# Side-chain replacements in a nanobody against a DUF1810 domain-containing protein

The target is a DUF1810 domain-containing protein.

Target sequence: MDDPFDLERFVQAQAGAYDRALAELRAGEKRSHWMWFVFPQVAGLGSSTMAQRYAISGLSEARAYLAHPVLGPRLRACVDAILDIEGRSAHEVFGAPDDLKLRSSLTLFAQASDEPRFTAALARYFGGEEDPRTLARLRDA

Starting nanobody, numbered sequentially rather than by an antibody scheme: QLQLVESGGGLVQAGGSMRLSCAASRNIKKYFTGWHRQAPGKQRELVAKIFATVPNYADSVKGRFTISRDNTKNTVYLQMNSLKVEDTAVYYCAAIHYSTAETYWGQGTQVTVSS

Folding the sequences together gives this model.
Amino acid sequence: MDDPFDLERFVQAQAGAYDRALAELRAGEKRSHWMWFVFPQVAGLGSSTMAQRYAISGLSEARAYLAHPVLGPRLRACVDAILDIEGRSAHEVFGAPDDLKLRSSLTLFAQASDEPRFTAALARYFGGEEDPRTLARLRDA
Amino acid sequence: QLQLVESGGGLVQAGGSMRLSCAASRNIKKYFTGWHRQAPGKQRELVAKIFATVPNYADSVKGRFTISRDNTKNTVYLQMNSLKVEDTAVYYCAAIHYSTAETYWGQGTQVTVSS
């Protein structure tokens, strides 16, 4: 099947890292490097090679990501895992600056989907406040 | 199955106050919970909802209504102050599971605001 967004880049990046990422989230603390491709952000928020490689181009790609038979369920499982964490802030779970990347990623997927889990996670960790940089990028895309 | 039972409705004078309660049959931590209302001849509309500690309100009730939730009692409350005749409606408790989006409704409680 066609992959017009090259979502395969996420499948490959996650192949050796997803199980560890999910286990760390369920334990309530991120300990290894997977943020860029497990909680991806919209393009234009970072300038590094990694930020550019794993940037989501806009709402059409985010919707395709959520519909992907591997990536969609994985993202949902990770969001549900952080919603199950008791008594810890985004900073305590992710550290800086990955806590801010979480907000950007949740904002992107809340804009791409009516699924309540994304707005639930924004409420739980960020007082319901979406990332204004992400919203601006989505308006301009 | 999640069952929701509203209480606290009735007749109140304009400018008065009333508190609605919604008792859930199971833990509600994984749910958006809140209140909708349906006035005679109108469509059902969102009044307020809450997840975690973050409330959201319809513009028509901001500053007058306060939603709260006690997860240990599986109960959602709506404090309605400065009531107006246009607040007259059947008020429904609702719960929406954050992962499945499955939605449960109470049977409704009548609130009547007289002038």

All structures and all effects on binding described here are computed, not measured.

## Ala52Asp

Ala52, in the binder's CDR2, only grazes target Arg124. Its replacement with aspartate is predicted to be beneficial, and this variant becomes the working design. Asp52 packs against Arg124. The longer side chain and its negative charge probably suit the arginine, although no salt bridge is modelled.

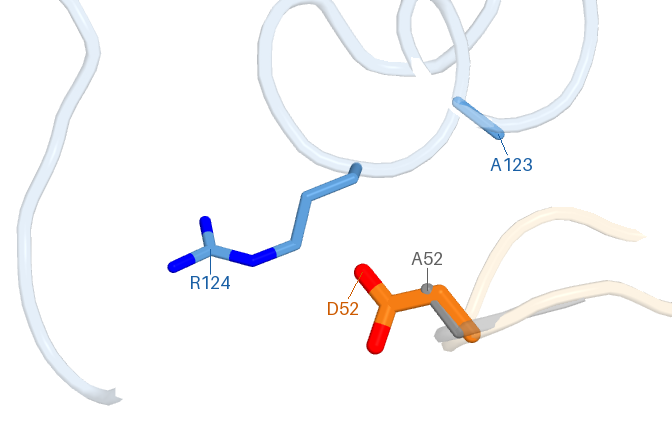
Ala52Asp beside target Ala123 and Arg124, with the old side chain gray, the new one orange and target residues blue. Dashes in these pictures mark polar contacts in a single prediction; the text goes by what most predictions agree on, which may be fewer bonds.

## Phe51Tyr

This replacement adds a hydroxyl to CDR2 residue Phe51, which rests on the target's helical residues Leu83 and Ala120. Predicted affinity decreases sharply, so phenylalanine stays. Tyr51 reaches the same two residues, but binder Asp52 loses its packing on Arg124. The hydroxyl may be hard to accommodate against this nonpolar surface.

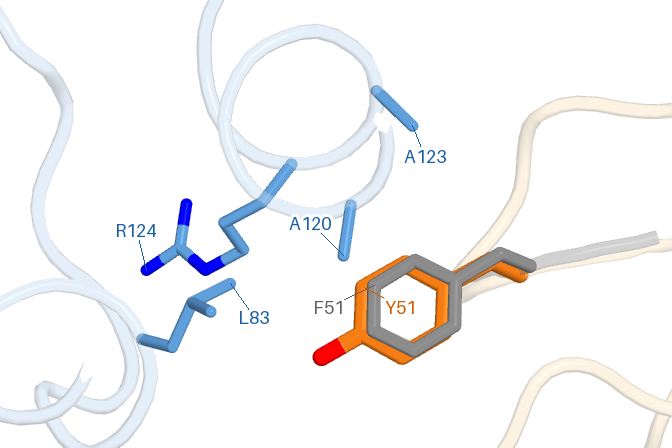
Phe51Tyr with target Leu83, Ala120, Ala123 and Arg124.

## Val54Ala

Val54 of CDR2 lies against target Ala123, in a helix, and Gly127, in a loop. With alanine here, the design is a poorer predicted binder and is set aside. Ala54 keeps both contacts but, with two fewer carbons, presumably buries less surface.

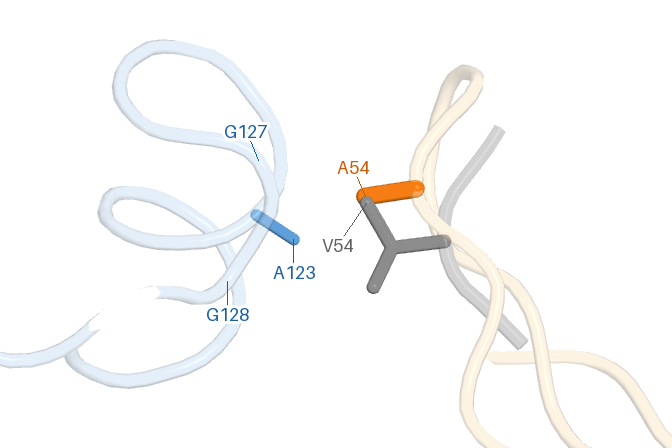
Val54Ala near target Ala123, Gly127 and Gly128.

## Ser99Tyr

Tyrosine replaces CDR3 residue Ser99, whose backbone hydrogen-bonds to target Arg117. Predicted binding is greatly reduced, and serine is retained. The variant cannot be placed reliably on the target, so its contacts are unknown, and crowding by the large ring is only a possible explanation.

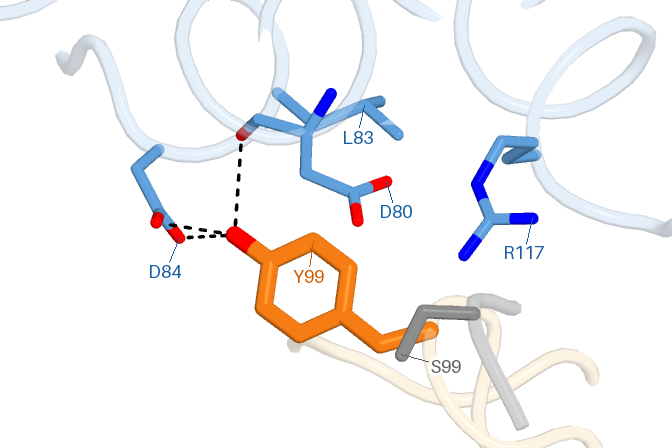
Ser99Tyr with target Asp80, Leu83, Asp84 and Arg117.

## Tyr98Pro

Tyr98 of CDR3 packs against target Leu83, Arg117 and Ala120, hydrogen-bonds to Asp84, and shares a backbone-to-backbone hydrogen bond with Arg117. Proline here is predicted to be strongly deleterious and is not kept. The binder shifts on the target, and Pro98 sits against Pro116 and Ala120. The backbone bond survives, so the penalty probably reflects the lost ring and hydroxyl contacts, perhaps along with proline's constraint on the loop.

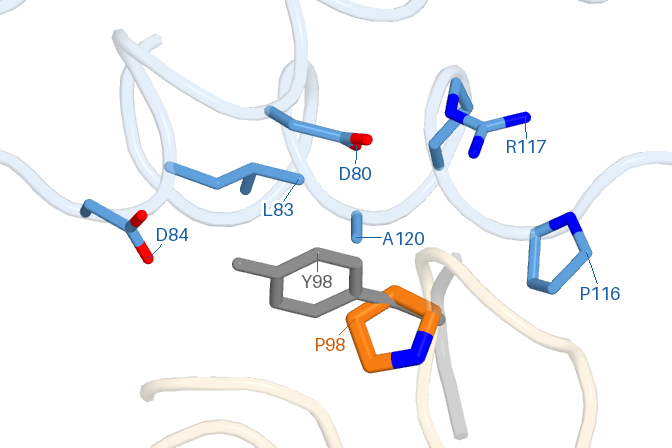
Tyr98Pro among target Asp80, Leu83, Asp84, Pro116, Arg117 and Ala120.

## Lys30Phe

In CDR1, Lys30 forms a salt bridge with target Asp84. Exchanging it for phenylalanine is predicted to diminish binding severely, and the lysine remains. No dependable binding arrangement emerges for this design. An uncharged ring cannot supply the ion pair, which is a plausible cause.

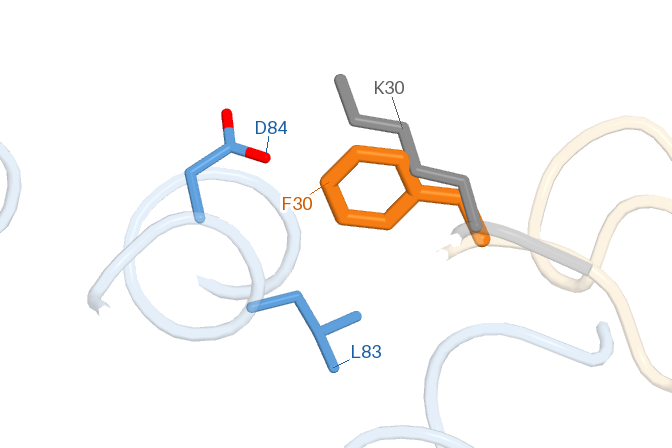
Lys30Phe, laid onto the earlier design's pose, with target Leu83 and Asp84.

## Asp52Ser

Serine takes the place of binder Asp52, which leans on target Arg124. Predicted affinity decreases, so the working design keeps aspartate. Ser52 only brushes the arginine, as alanine did. Polarity alone thus seems insufficient, and the reach or charge of aspartate is the likelier source of its advantage.

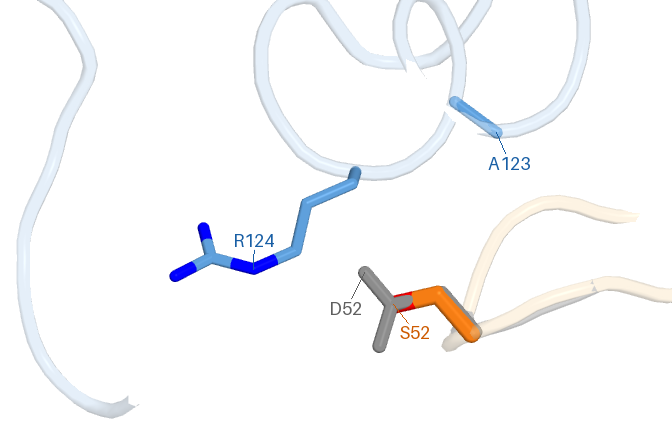
Asp52Ser beside target Ala123 and Arg124.

## Ile96Thr

Ile96 of CDR3 makes only marginal contact with target Pro116. With threonine, predicted binding is improved, and the replacement joins Ala52Asp in the working design. Thr96 is just as marginal to Pro116, so its contacts do not explain the gain. A smaller, more polar side chain might influence how CDR3 settles.

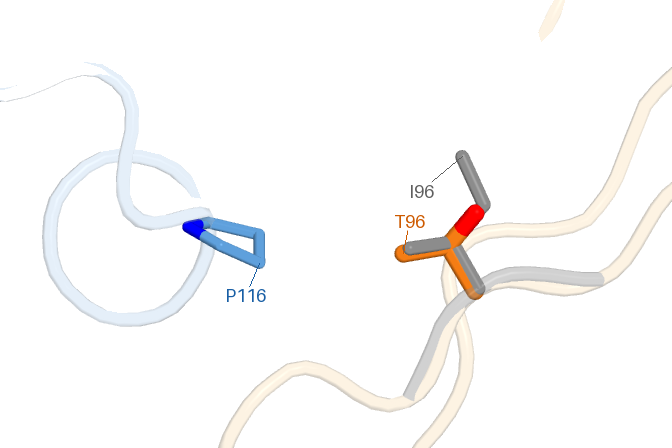
Ile96Thr near target Pro116.

## Ser99Thr

In the current working design, binder Ser99 hydrogen-bonds through its side chain to target Asp80 and Arg117, in addition to its backbone bond to Arg117. Threonine gives a poorer predicted binder and is dropped. Only the backbone bond persists, and neighboring Tyr98 trades its packing on target Arg117 for Pro116. The added methyl group may keep the hydroxyl from facing its partners.

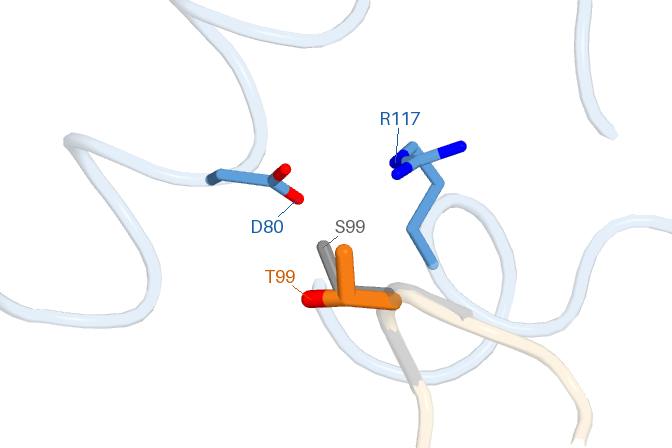
Ser99Thr with target Asp80 and Arg117.

## Tyr31Phe

This design removes the hydroxyl from Tyr31, a CDR1 residue with no persistent target contact. Predicted binding is essentially unchanged, and tyrosine stays. Phe31 does not engage the target either. Binder Lys29 and Asp52 lose their packing on target Glu86 and Arg124, respectively, which suggests that these packing contacts alone contribute little.

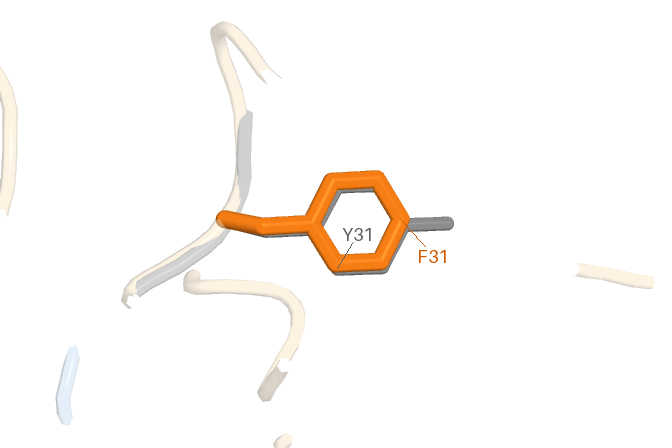
Tyr31Phe, with no target residue close enough to draw.

## Val54Phe

An aromatic ring replaces binder Val54 where it meets target Ala123 and Gly127. The result is a far poorer predicted binder, and valine is retained. Phe54 touches the same pair, while binder Asp52 no longer rests on Arg124. The ring may be too bulky to let CDR2 lie closely against the target.

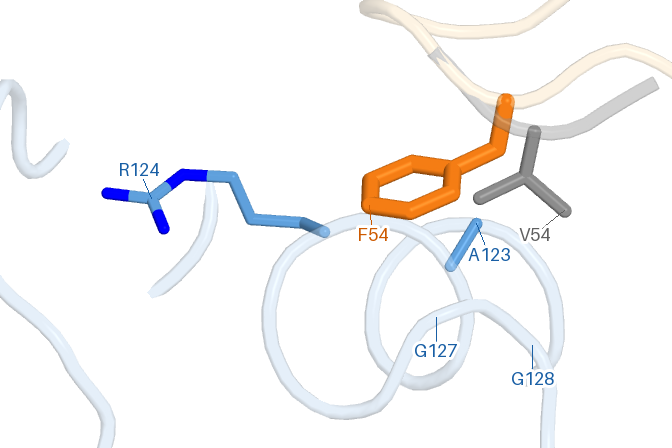
Val54Phe with target Ala123, Arg124, Gly127 and Gly128.

## His97Tyr

His97 in CDR3 scarcely reaches target Pro116. Its replacement with tyrosine is predicted to be about neutral and is not carried forward. Tyr97 remains equally peripheral, which probably explains the tolerance. The hydrogen bond between binder Ser99 and target Asp80 disappears without evident cost.

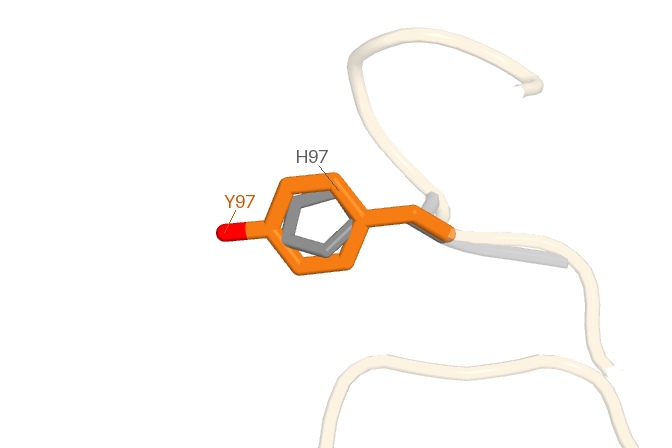
His97Tyr, with no target residue near enough to be shown.

## Ser99Tyr, repeated

Tyrosine again replaces binder Ser99, now in the design carrying Thr96, where the serine hydroxyl bonds to target Asp80 and Arg117. Predicted binding is reduced, and serine stays.

Tyr99 packs against Asp80, Leu83 and Asp84, hydrogen-bonds to Asp84 and the Asp80 backbone, and keeps its own backbone bond to Arg117. Elsewhere, binder Phe32 loses target Thr119 and Ala120, binder Phe51 exchanges Leu83 for Thr119, and binder Val54 gains Gly128. The new contacts apparently fail to compensate for the disturbed aromatic packing and the loss of serine's own bonds.

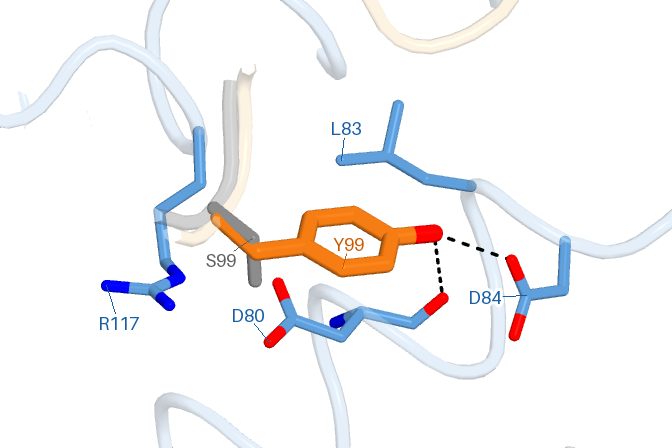
Ser99Tyr among target Asp80, Leu83, Asp84 and Arg117.

## Val54Gly

Glycine removes the side chain with which binder Val54 covers target Ala123 and Gly127. This is predicted to be highly deleterious, and the working design is unaltered. Gly54 only skims Ala123, Gly127 and Gly128. Binder Asp52 gains a salt bridge with Arg124, while Ser99 loses its bond to target Asp80. Lost nonpolar packing, perhaps with added backbone flexibility, seems to outweigh the new ion pair.

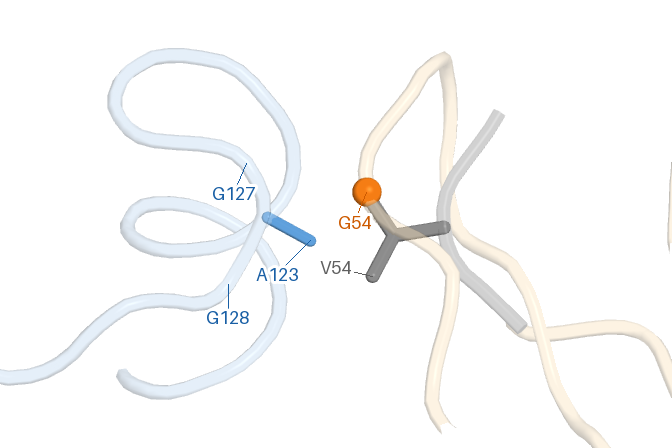
Val54Gly near target Ala123, Gly127 and Gly128.

## Glu102Val

Glu102 of CDR3 has no stable contact with the target. Valine at this position is predicted to boost binding and enters the working design. Val102 also lacks a stable contact, so the interface offers no direct explanation. Removing a negative charge might ease the approach to the target's acidic residues, or the branched side chain might steady the loop.

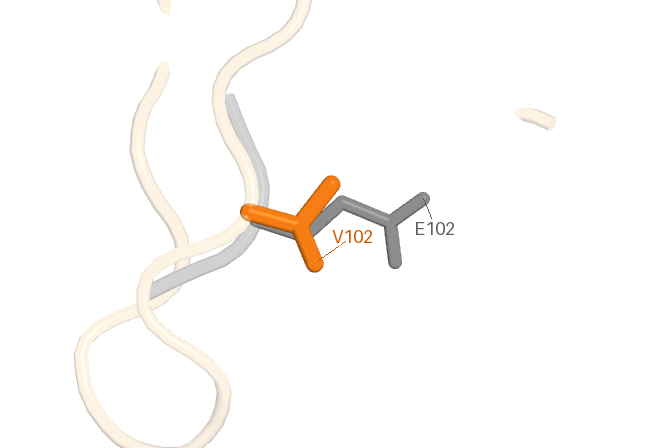
Glu102Val, with no target residue within drawing range.

## Val54Met

This design puts a longer, flexible methionine in place of binder Val54, which contacts target Ala123 and Gly127. Predicted affinity decreases, so valine is kept. Met54 preserves both contacts, but binder Ser99 loses its side-chain bond to Arg117. Since smaller and larger residues both fare worse, the site appears to select for compact shape as well as nonpolar character.

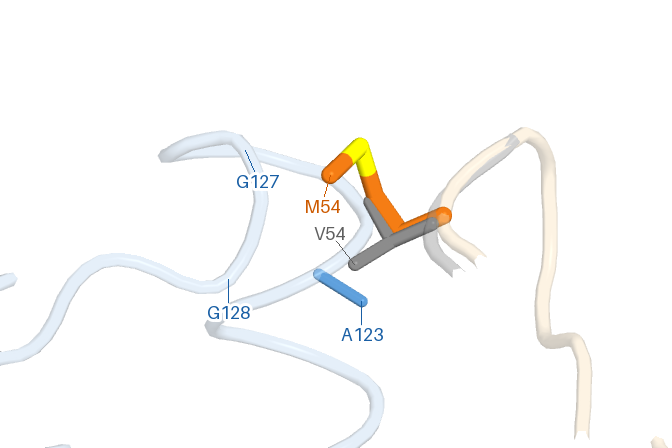
Val54Met beside target Ala123, Gly127 and Gly128.

## Ser99Asn

Asparagine replaces binder Ser99, the hydrogen-bonding partner of target Asp80 and Arg117. The change is predicted to diminish binding and is not adopted. Asn99 reproduces serine's hydrogen bonds, yet binder Phe51 loses contact with Leu83. As with threonine and tyrosine, extra volume here may disturb packing nearby.

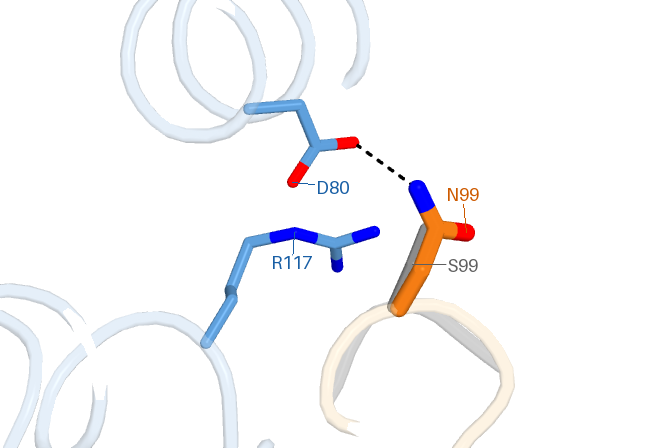
Ser99Asn with target Asp80 and Arg117.

## The resulting design and the target's preferences

The best design of the series is Ala52Asp/Ile96Thr/Glu102Val, a far better predicted binder than the starting nanobody, with a confidently modelled interface.

Final sequence: QLQLVESGGGLVQAGGSMRLSCAASRNIKKYFTGWHRQAPGKQRELVAKIFDTVPNYADSVKGRFTISRDNTKNTVYLQMNSLKVEDTAVYYCAATHYSTAVTYWGQGTQVTVSS

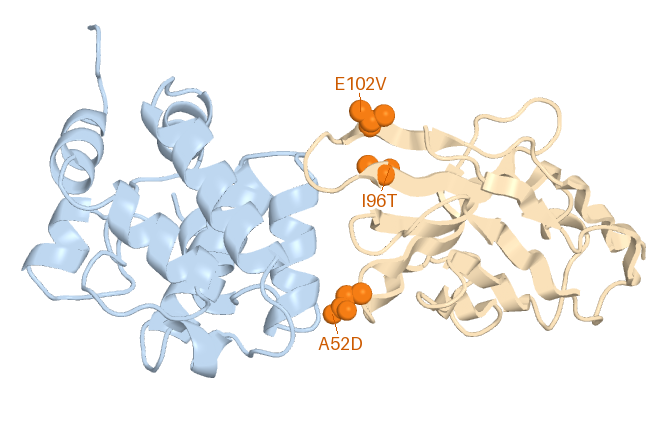
The whole final complex, with the target pale blue, the binder pale orange and the side chains that differ from the start as orange spheres.

The predictions favor aromatic and small nonpolar side chains over the target's helices. Binder Phe32 covers Pro116, Thr119 and Ala120; Phe51 covers Leu83 and Ala120; Tyr98 lies on Leu83, Arg117 and Ala120 and bonds to the Arg117 backbone; and Ala101 meets Pro116. Against target Ala123 and Gly127, valine is the best residue tried at position 54.

The target's acidic residues call for charged or polar partners. Binder Lys29 and Lys30 form salt bridges with Glu86 and Asp84, respectively, and the small Ser99 bonds to both Asp80 and Arg117. The roles of Lys29, Phe32 and Ala101 rest on modelled contacts alone, since none is replaced.

The predicted gains come from the margins, with aspartate at binder position 52, threonine at 96 and valine at 102, although none holds a firm target contact in the final model. The predictions argue against a hydroxyl on Phe51, proline at 98, trading the charge at 30 for a ring, shrinking or enlarging Val54, and enlarging Ser99, even when the larger residue makes additional contacts.